The target is an HTH gntR-type domain-containing protein from Catellatospora, possibly just one domain of it.

Target sequence: MPISPPYAANIIADIRRQIAAGELKSGDQLPSLPALREHYGCSLGSVRNALDRLKASGELTSHQGIGYFVP

Starting antibody Fv, numbered sequentially along each chain: VH: QVQLVQSGAEVKKPGSSVKVSCKASGYTSTNYDIHWVRQAPGQGLEWIGWIVLKTGRKEYNEKFKGKATITADESTNTAYMELSSLRSEDTAVYYCARATWEGQLDYWGQGTLVTVSS VL: DIQMTQSPSTLSASVGDRVTITCRSSQSLTDSDGYNYLEWYQQKPGKAPKLLIYKGSSLQSGVPARFSGSGSGTEFTLTISSLQPDDFATYYCFQHQFKSETFGQGTKVEVK

Computed backbone of the complex, before any changes:
């Protein structure tokens, strides 16, 4: 398994914080990959890697062609 | 079916400004971004920036900061790009394009020719 | 800033030829899962660009099968297996892994 880039770990932590704080609510769609890239100041790959890890843990769901959602 | 319709061609004097509109229709997702791309006569494509129609969040190519201002009106599904302090080198076709959620430019407007001449 | 360089800049070809266009980037456009943040666009004179290939190798809907894309990392290719009259156009690669999004300078494919 490759080591997570520092940006991916920070993105995961920040999204978890937003969900816990109610800033991201059940059913909410996350911003586009370019918008998240701008927000976190990193690569699209780092953003996608972070979101895919949150999906694997069940903390996000995804719909092909539409994006990521809070379950 | 997704369509992007841009405002018509403009002829402007140096030092003036121009505002180009891009009306989107037929999209099925709330998180599509609109990108602006320019093409000077005989030249390649240059990326200017993008905006999220829903939130107004945006990002600019550093080269165009201070030249271009991108805005959006969610109620009309319209993005705008204003070019200020026009110079002859701003003469170009300006395209808007819709990005997929992943950032691919899958639908393009017809282009708006902006001509800057004295 | 990401530099994107296409080769050749201009290519003279005949109907039926196999055409290969190369795009090189100054940084890798491939993430750790193998996802490529590289597209190819076709543009004909007086028309808007049209998406041909996304993710480096995936064919956009409605694009003829004679178009294909390959590569990873810093080098990608667009291939037209048997050039048709409709394929005389300018082709651009595009990266969106890193801000600012960047087009290659273009490759004009013209009649020999």
């Amino acid at each position: 398994m490759p080591i997570s880039p520092p940006y991916a770990a920070n993105i995961i932590a920040d999204i978890r914080r937003q969900i816990a704080a109610g800033e991201l609510k059940s059913g909410d769609q996350l911003p586009s990959l370019p918008a998240l890239r701008e927000h976190y100041g990193c690569s699209l790959g780092s953003v996608r890697n972070a979101l895919d890890r949150l999906k694997a843990s069940g903390e996000l769901t995804s719909h092909q062609g539409i994006g990521y959602f809070v379950p | 079916q997704v369509q992007l319709v841009q405002s018509g061609a403009e002829v402007k004097k140096p030092g003036s400004s121009v505002k180009v509109s891009c009306k989107a229709s037929g999209y099925t997702s709330t998180n599509y971004d609109i990108h602006w791309v320019r093409q000077a006569p005989g030249q390649g494509l240059e990326w200017i920036g993008w905006i999220v129609l829903k939130t107004g969040r945006k990002e600019y190519n550093e080269k165009f900061k201070g030249k271009a201002t991108i805005t959006a009106d969610e109620s009309t599904n319209t993005a705008y790009m204003e070019l200020s302090s026009l110079r002859s080198e701003d003469t170009a076709v300006y395209y808007c394009a819709r990005a997929t959620w992943e950032g691919q430019l899958d639908y393009w407007g017809q282009g708006t020719l902006v001509t800057v001449s004295s | 800033d990401i530099q994107m360089t296409q080769s050749p800049s201009t290519l003279s070809a005949s109907v039926g030829d196999r055409v290969t266009i190369t795009c090189r980037s100054s940084q890798s456009l491939t993430d750790s899962d193998g996802y490529n943040y590289l597209e190819w666009y076709q543009q004909k004179p007086g028309k808007a660009p049209k998406l041909l290939i996304y993710k480096g190798s995936s064919l956009q809907s409605g694009v003829p099968a004679r178009f294909s894309g390959s590569g990873s990392g810093t080098e990608f290719t667009l291939t037209i297996s048997s050039l048709q009259p409709d394929d005389f156009a300018t082709y651009y690669c595009f990266q969106h892994q890193f801000k600012s999004e960047t087009f290659g300078q273009g490759t004009k494919v013209e009649v020999k």

All structures and binding outcomes here come from computed predictions, not measurements.

## Heavy 57 and the light loops

What does heavy R57T with light Y35Q/Q97Y/F98E do? Heavy Arg57 forms a salt bridge with target Glu38 and hydrogen-bonds to His39. Light Tyr35 rests on target Arg48, while light Gln97 and Phe98 lie along the target's Ser43–Gly45 stretch.

The result is a large predicted loss. The mutant cannot be placed reliably on the target, so no single edit can be blamed.

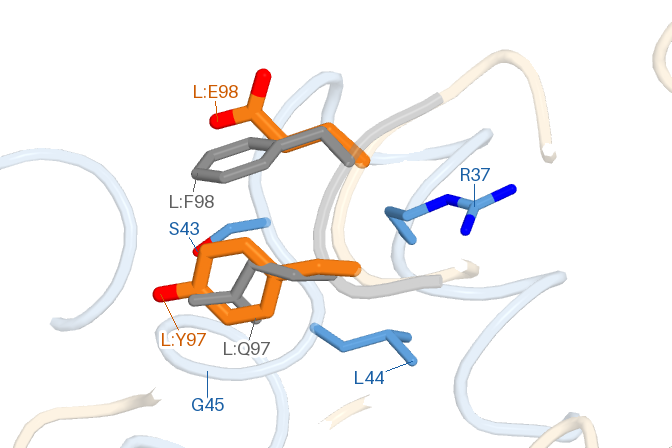
Light Q97Y/F98E near target Arg37, Ser43, Leu44 and Gly45, with old side chains gray, new ones orange and target residues blue. In every panel, a dashed line is a polar contact in that particular model; the text goes by what most predictions agree on, which may be fewer bonds.

## Along CDR-L3

How does light H96F/F98L/E101D fare? Light His96 contacts target Arg37 and Leu44, light Phe98 leans on Ser43, and light Glu101 pairs with Arg37.

This mutant is a far poorer predicted binder, and its pose is too uncertain to show why.

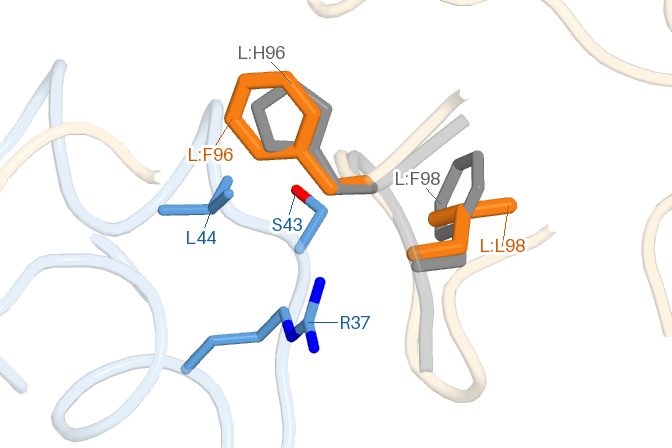
Light H96F/F98L near target Arg37, Ser43 and Leu44.

## Heavy 31, 32 and 102

What about heavy N31W/Y32K/E102I? Heavy Asn31 hydrogen-bonds to target Gln29 and the Leu30 backbone, heavy Tyr32 grazes Gly65, and heavy Glu102 sits against Leu33.

Predicted binding is about unchanged. Heavy Trp31 rests on target Gln29, Lys32 finds no lasting partner, and Ile102 stays against target Leu33. New packing may offset the lost hydrogen bonds.

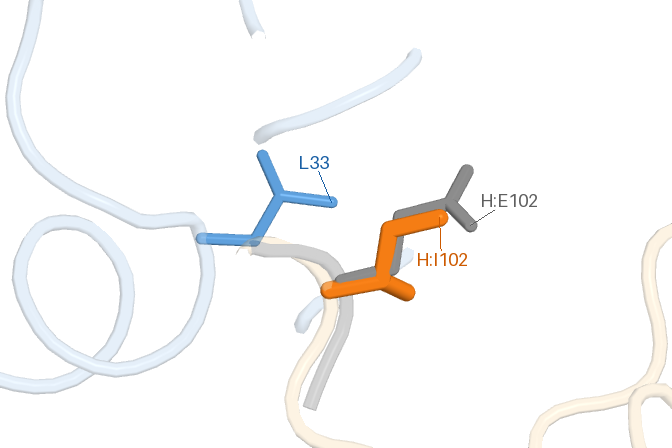
Heavy E102I beside target Leu33.

## Heavy 58

Does heavy K58S matter, given that Lys58 only brushes target Glu38?

It brings a predicted loss. Heavy Ser58 makes no consistent contact, and its neighbors heavy Arg57 and Glu59 lose their salt bridges. Glu59 now lies near the like-charged target Glu38. The cost is probably indirect, and not repaid by new light-chain contacts.

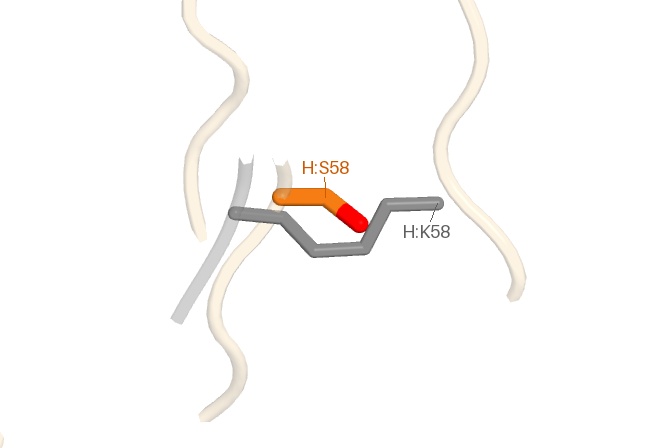
Heavy K58S, with no target residue close enough to draw.

## Heavy 59

What happens when heavy E59R reverses a charge? Glu59 pairs with target Arg37 while pressing against Glu38.

The mutant is a better predicted binder and becomes the current lead. Heavy Arg59 forms a salt bridge with target Glu38, and the light Gln97 backbone picks up Arg37, though a few contacts elsewhere fade. A positive side chain probably suits this spot because it complements the acid it lies against.

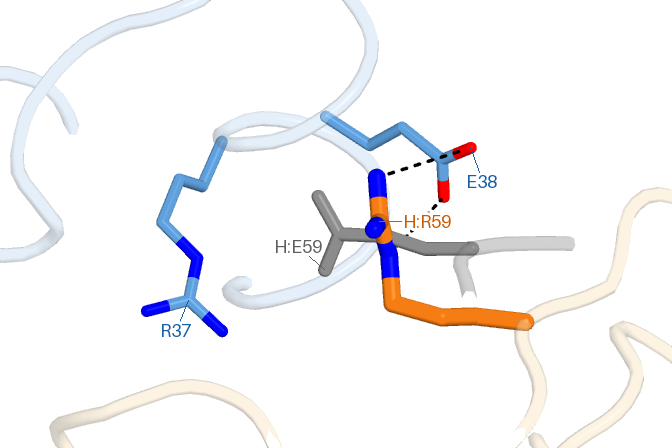
Heavy E59R beside target Arg37 and Glu38.

## The heavy loops and light 55

How does the current lead respond to heavy N31Y/R57N/T100H with light K55N? Heavy Asn31 hydrogen-bonds to target Gln29. The others make glancing contacts: heavy Arg57 around target Glu38, heavy Thr100 at Gly65 and light Lys55 at Gln64.

A large predicted loss follows. With no dependable pose, the cause stays open.

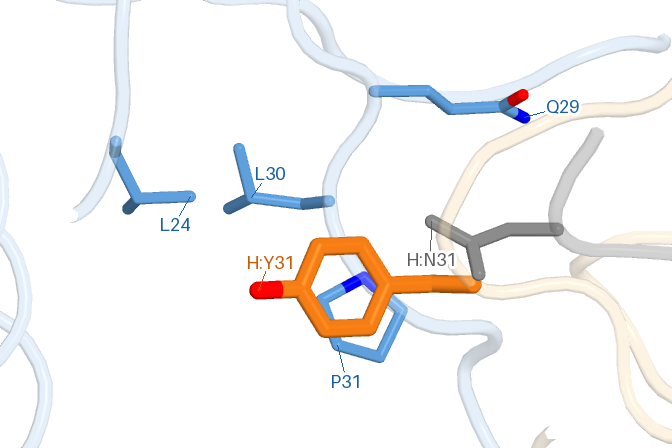
Heavy N31Y near target Leu24, Gln29, Leu30 and Pro31.

## Around the rim

What comes of heavy R57Q/T100I with light Y54R/F98Y? Heavy Arg57 skims target Ala35, Glu38 and His39, heavy Thr100 skims Gly65, and light Tyr54 and Phe98 just reach Gln64 and Arg37, respectively.

This is a much poorer predicted binder, with no settled pose. Such faint contacts do not explain the drop, though these residues may help shape the loops.

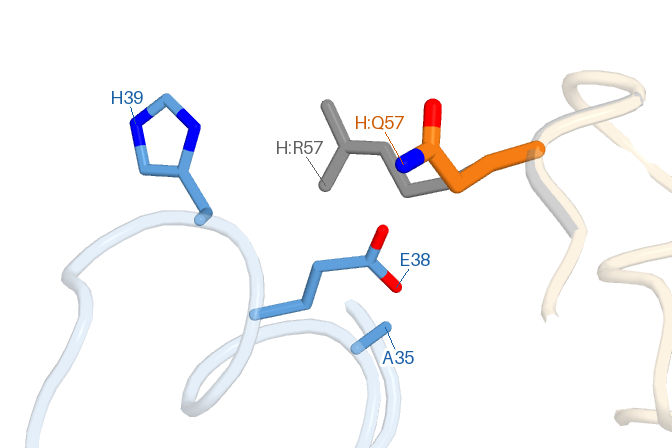
Heavy R57Q, overlaid on the earlier design's pose, near target Ala35, Glu38 and His39.

## Heavy 57 and 59, light 33 and 97

Where does heavy R57L/R59E with light D33E/Q97H take us? Heavy Arg57 is only loosely engaged, and heavy Arg59 pairs with target Glu38. Light Asp33 pairs with target Arg48, and the light Gln97 backbone holds Arg37.

The predicted loss is large. Heavy Leu57 meets target Ala35, and light His97 bonds to the Leu44–Gly45 backbone. Heavy Glu59 regains target Arg37 but crowds Glu38, while light Glu33 leaves Arg48 for Asn49. Poorer charge matching plausibly contributes, even though heavy Glu102 picks up Arg48.

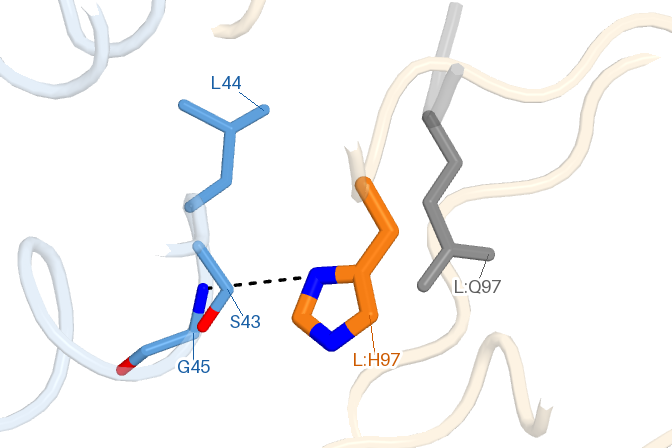
Light Q97H near target Ser43, Leu44 and Gly45.

## Shorter side chains

What is the effect of heavy T55S/E102D with light D31S? Heavy Thr55 has no regular partner, heavy Glu102 grazes target Leu33, Pro34 and Gly65, and light Asp31 forms a salt bridge with Arg48.

The mutant is a far poorer predicted binder. Heavy Asp102 now pairs with target Arg48, light Ser31 brushes Gly45, and heavy Ser55 stays unengaged. Exchanging one salt bridge for another hardly explains so large a fall.

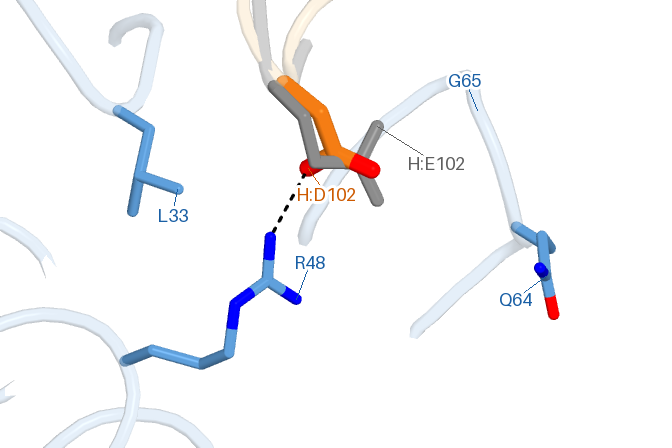
Heavy E102D near target Leu33, Arg48, Gln64 and Gly65.

## Aromatic positions

How about heavy W50E with light Y54I/F98I? Heavy Trp50 covers target Pro34 and Ala35, while light Tyr54 and Phe98 make only passing contact with Gln64 and Arg37.

This gives a large predicted loss and no trustworthy pose. Putting an acid against a nonpolar patch is a reasonable suspect, but the edit is never tested alone.

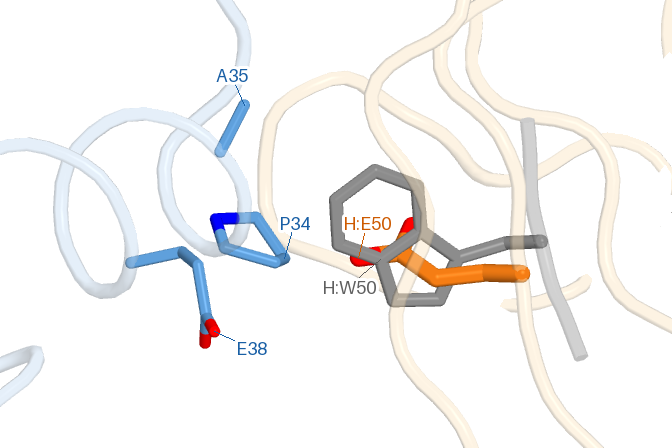
Heavy W50E near target Pro34, Ala35 and Glu38.

## Heavy 59 and light 33, 35 and 98

What does heavy R59E do alongside light D33E/Y35I/F98H? Heavy Arg59 pairs with target Glu38, light Asp33 and Tyr35 engage Arg48, and light Phe98 grazes Arg37.

The combination is a poorer predicted binder. Heavy Glu59 switches to target Arg37, light Glu33 lets go of Arg48, light Ile35 stays against it, and light His98 remains marginal. Heavy Trp101 also loses part of its hold. Undoing the favorable arginine edit probably accounts for some of the loss.

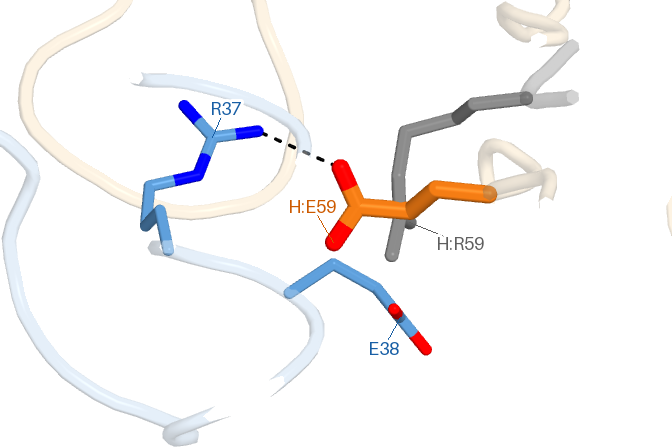
Heavy R59E beside target Arg37 and Glu38.

## Heavy 29, light 31 and 101

What follows from heavy S29F with light D31S/E101Q? Light Asp31 pairs with target Arg48, while heavy Ser29 and light Glu101 have no stable target contact in the current lead.

This is a predicted gain, and all three edits carry forward. Light Ser31 hydrogen-bonds to the target Gly45 backbone, light Gln101 brushes Arg37, and heavy Phe29 remains unengaged. Heavy Val52 and Lys54 now reach target Ala35 and Gln29, suggesting a subtle reseating. Light D31S also appeared in a large predicted loss, so its companions seem to matter.

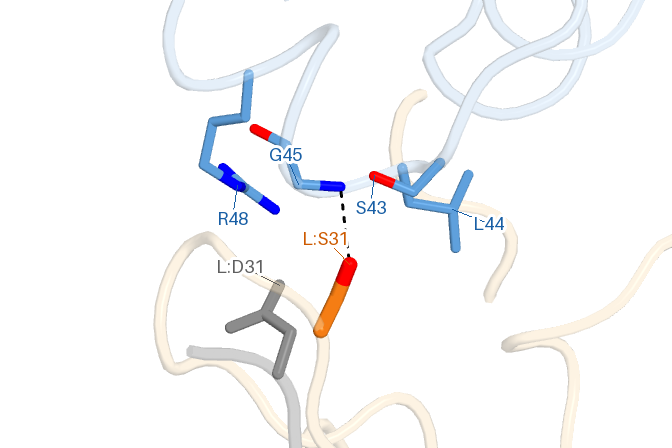
Light D31S near target Ser43, Leu44, Gly45 and Arg48.

## Heavy 57, 102 and 104, light 35

How does heavy R57L/E102D/Q104E with light Y35I compare? In the current lead, heavy Arg57 pairs with target Glu38 and heavy Glu102 with Arg48. Light Tyr35 also rests on Arg48, and heavy Gln104 has no steady partner.

The mutant is a better predicted binder and takes over as the current lead. Heavy Leu57 lies against target Glu38, heavy Asp102 and light Ile35 keep hold of Arg48, and heavy Glu104 stays free. New backbone hydrogen bonds, from heavy Asn31 to target Gln29 and heavy Trp101 to Gly65, hint at a closer fit. Credit belongs to the set, since three of these edits also appeared in predicted losses.

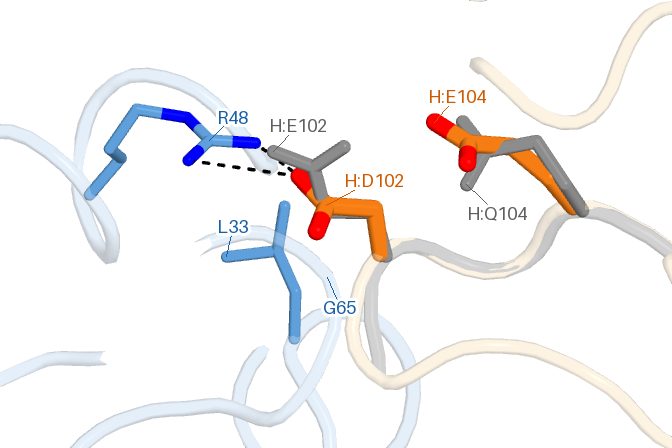
Heavy E102D/Q104E near target Leu33, Arg48 and Gly65.

## Light 96

What does light H96L do on its own? His96 hydrogen-bonds to target Arg37 through its backbone.

The prediction hardly moves, and the current lead stays. Light Leu96 keeps that bond, probably because it does not depend on the side chain.

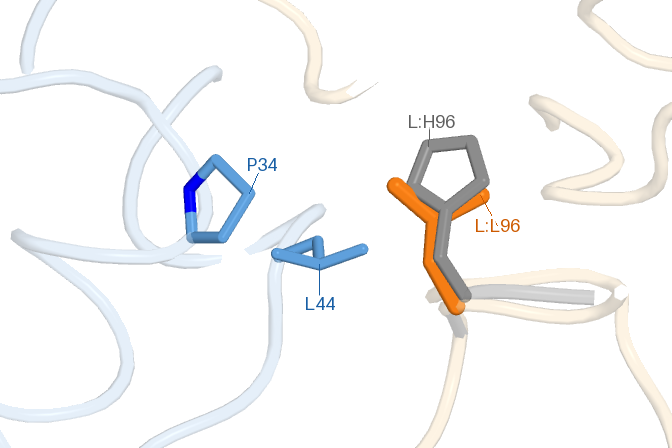
Light H96L near target Pro34 and Leu44.

## Heavy 103

What if heavy G103E adds a side chain where Gly103 just reaches target Pro34?

The outcome is a predicted loss. Heavy Glu103 presses on target Pro34, while heavy Lys54 slips off Leu30 and Pro31. A larger, charged residue may be awkward against proline, or the loop may need glycine's flexibility.

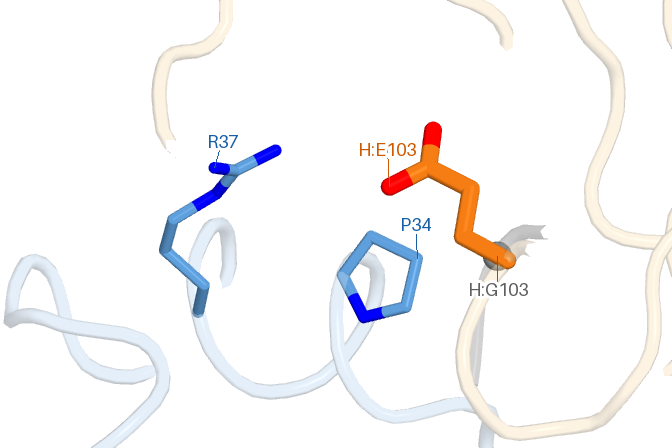
Heavy G103E near target Pro34 and Arg37.

## Light 32

How does light S32D play out? Ser32 hydrogen-bonds to target Ser43 and the Ser46 backbone.

Predicted binding stays about level, so the edit is not kept. Light Asp32 preserves those bonds and adds contacts with target Gly45 and the Ser46 side chain. The cost of stripping water from a charge may cancel the benefit.

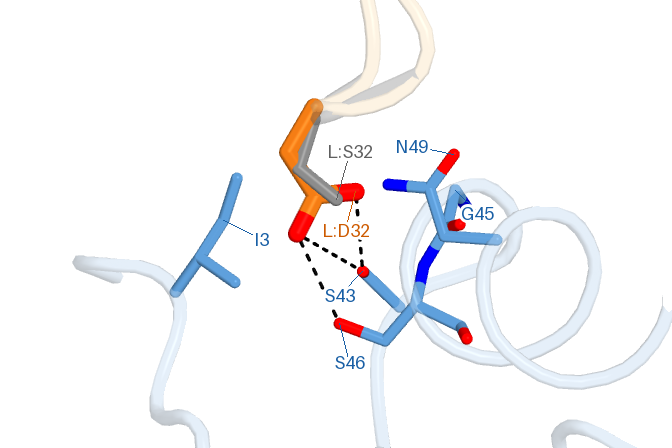
Light S32D near target Ile3, Ser43, Gly45, Ser46 and Asn49.

## Light 98

And light F98H, where Phe98 only grazes target Arg37?

There is no clear predicted change, and the current lead stands. Light His98 makes the same faint contact, so either ring seems acceptable here.

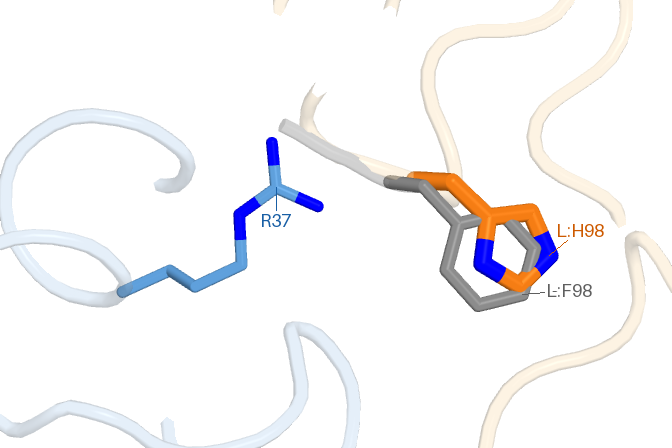
Light F98H beside target Arg37.

## What this target wants

The best design overall carries heavy S29F/R57L/E59R/E102D/Q104E and light D31S/Y35I/E101Q. It is a far better predicted binder than the start, with a confidently modelled interface.

Final sequence: VH: QVQLVQSGAEVKKPGSSVKVSCKASGYTFTNYDIHWVRQAPGQGLEWIGWIVLKTGLKRYNEKFKGKATITADESTNTAYMELSSLRSEDTAVYYCARATWDGELDYWGQGTLVTVSS VL: DIQMTQSPSTLSASVGDRVTITCRSSQSLTSSDGINYLEWYQQKPGKAPKLLIYKGSSLQSGVPARFSGSGSGTEFTLTISSLQPDDFATYYCFQHQFKSQTFGQGTKVEVK

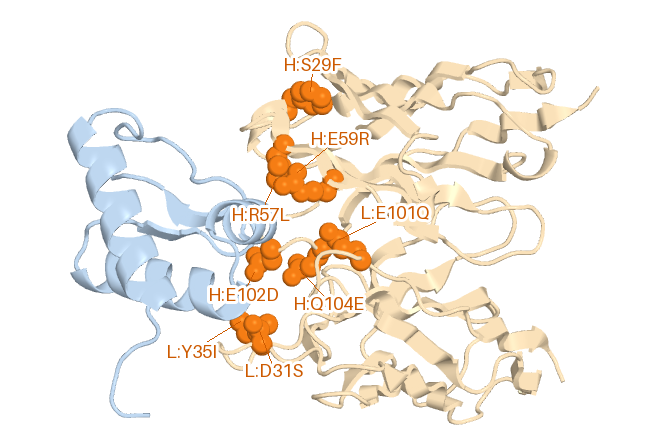
The final complex, with the target pale blue, the binder pale orange and side chains that differ from the start as orange spheres.

The predictions favor a core of large aromatics. Heavy Trp101, never edited, nestles among target Pro31–Leu33, Leu51 and Ile66–Tyr68 and hydrogen-bonds to the backbone. Heavy Trp50 covers target Pro34 and Ala35, and light Tyr37 contacts Leu33, Leu44 and Arg48.

Around that core, they favor matched charges. Target Glu38 pairs with light Lys99 and heavy Arg59, the only edit to give a predicted gain alone. Target Arg48 takes aspartates at heavy 102 and light 33, with a nonpolar surface at light 35. Small polar residues at light 31 and 32 suit the target's Ser43–Ser46 stretch, while the backbone at light 96 and 97 holds Arg37.

The predictions argue against glutamate at heavy 59 or 103 and serine at heavy 58. They also suggest caution with lengthening light Asp33 or replacing heavy Trp50, though neither is tested alone.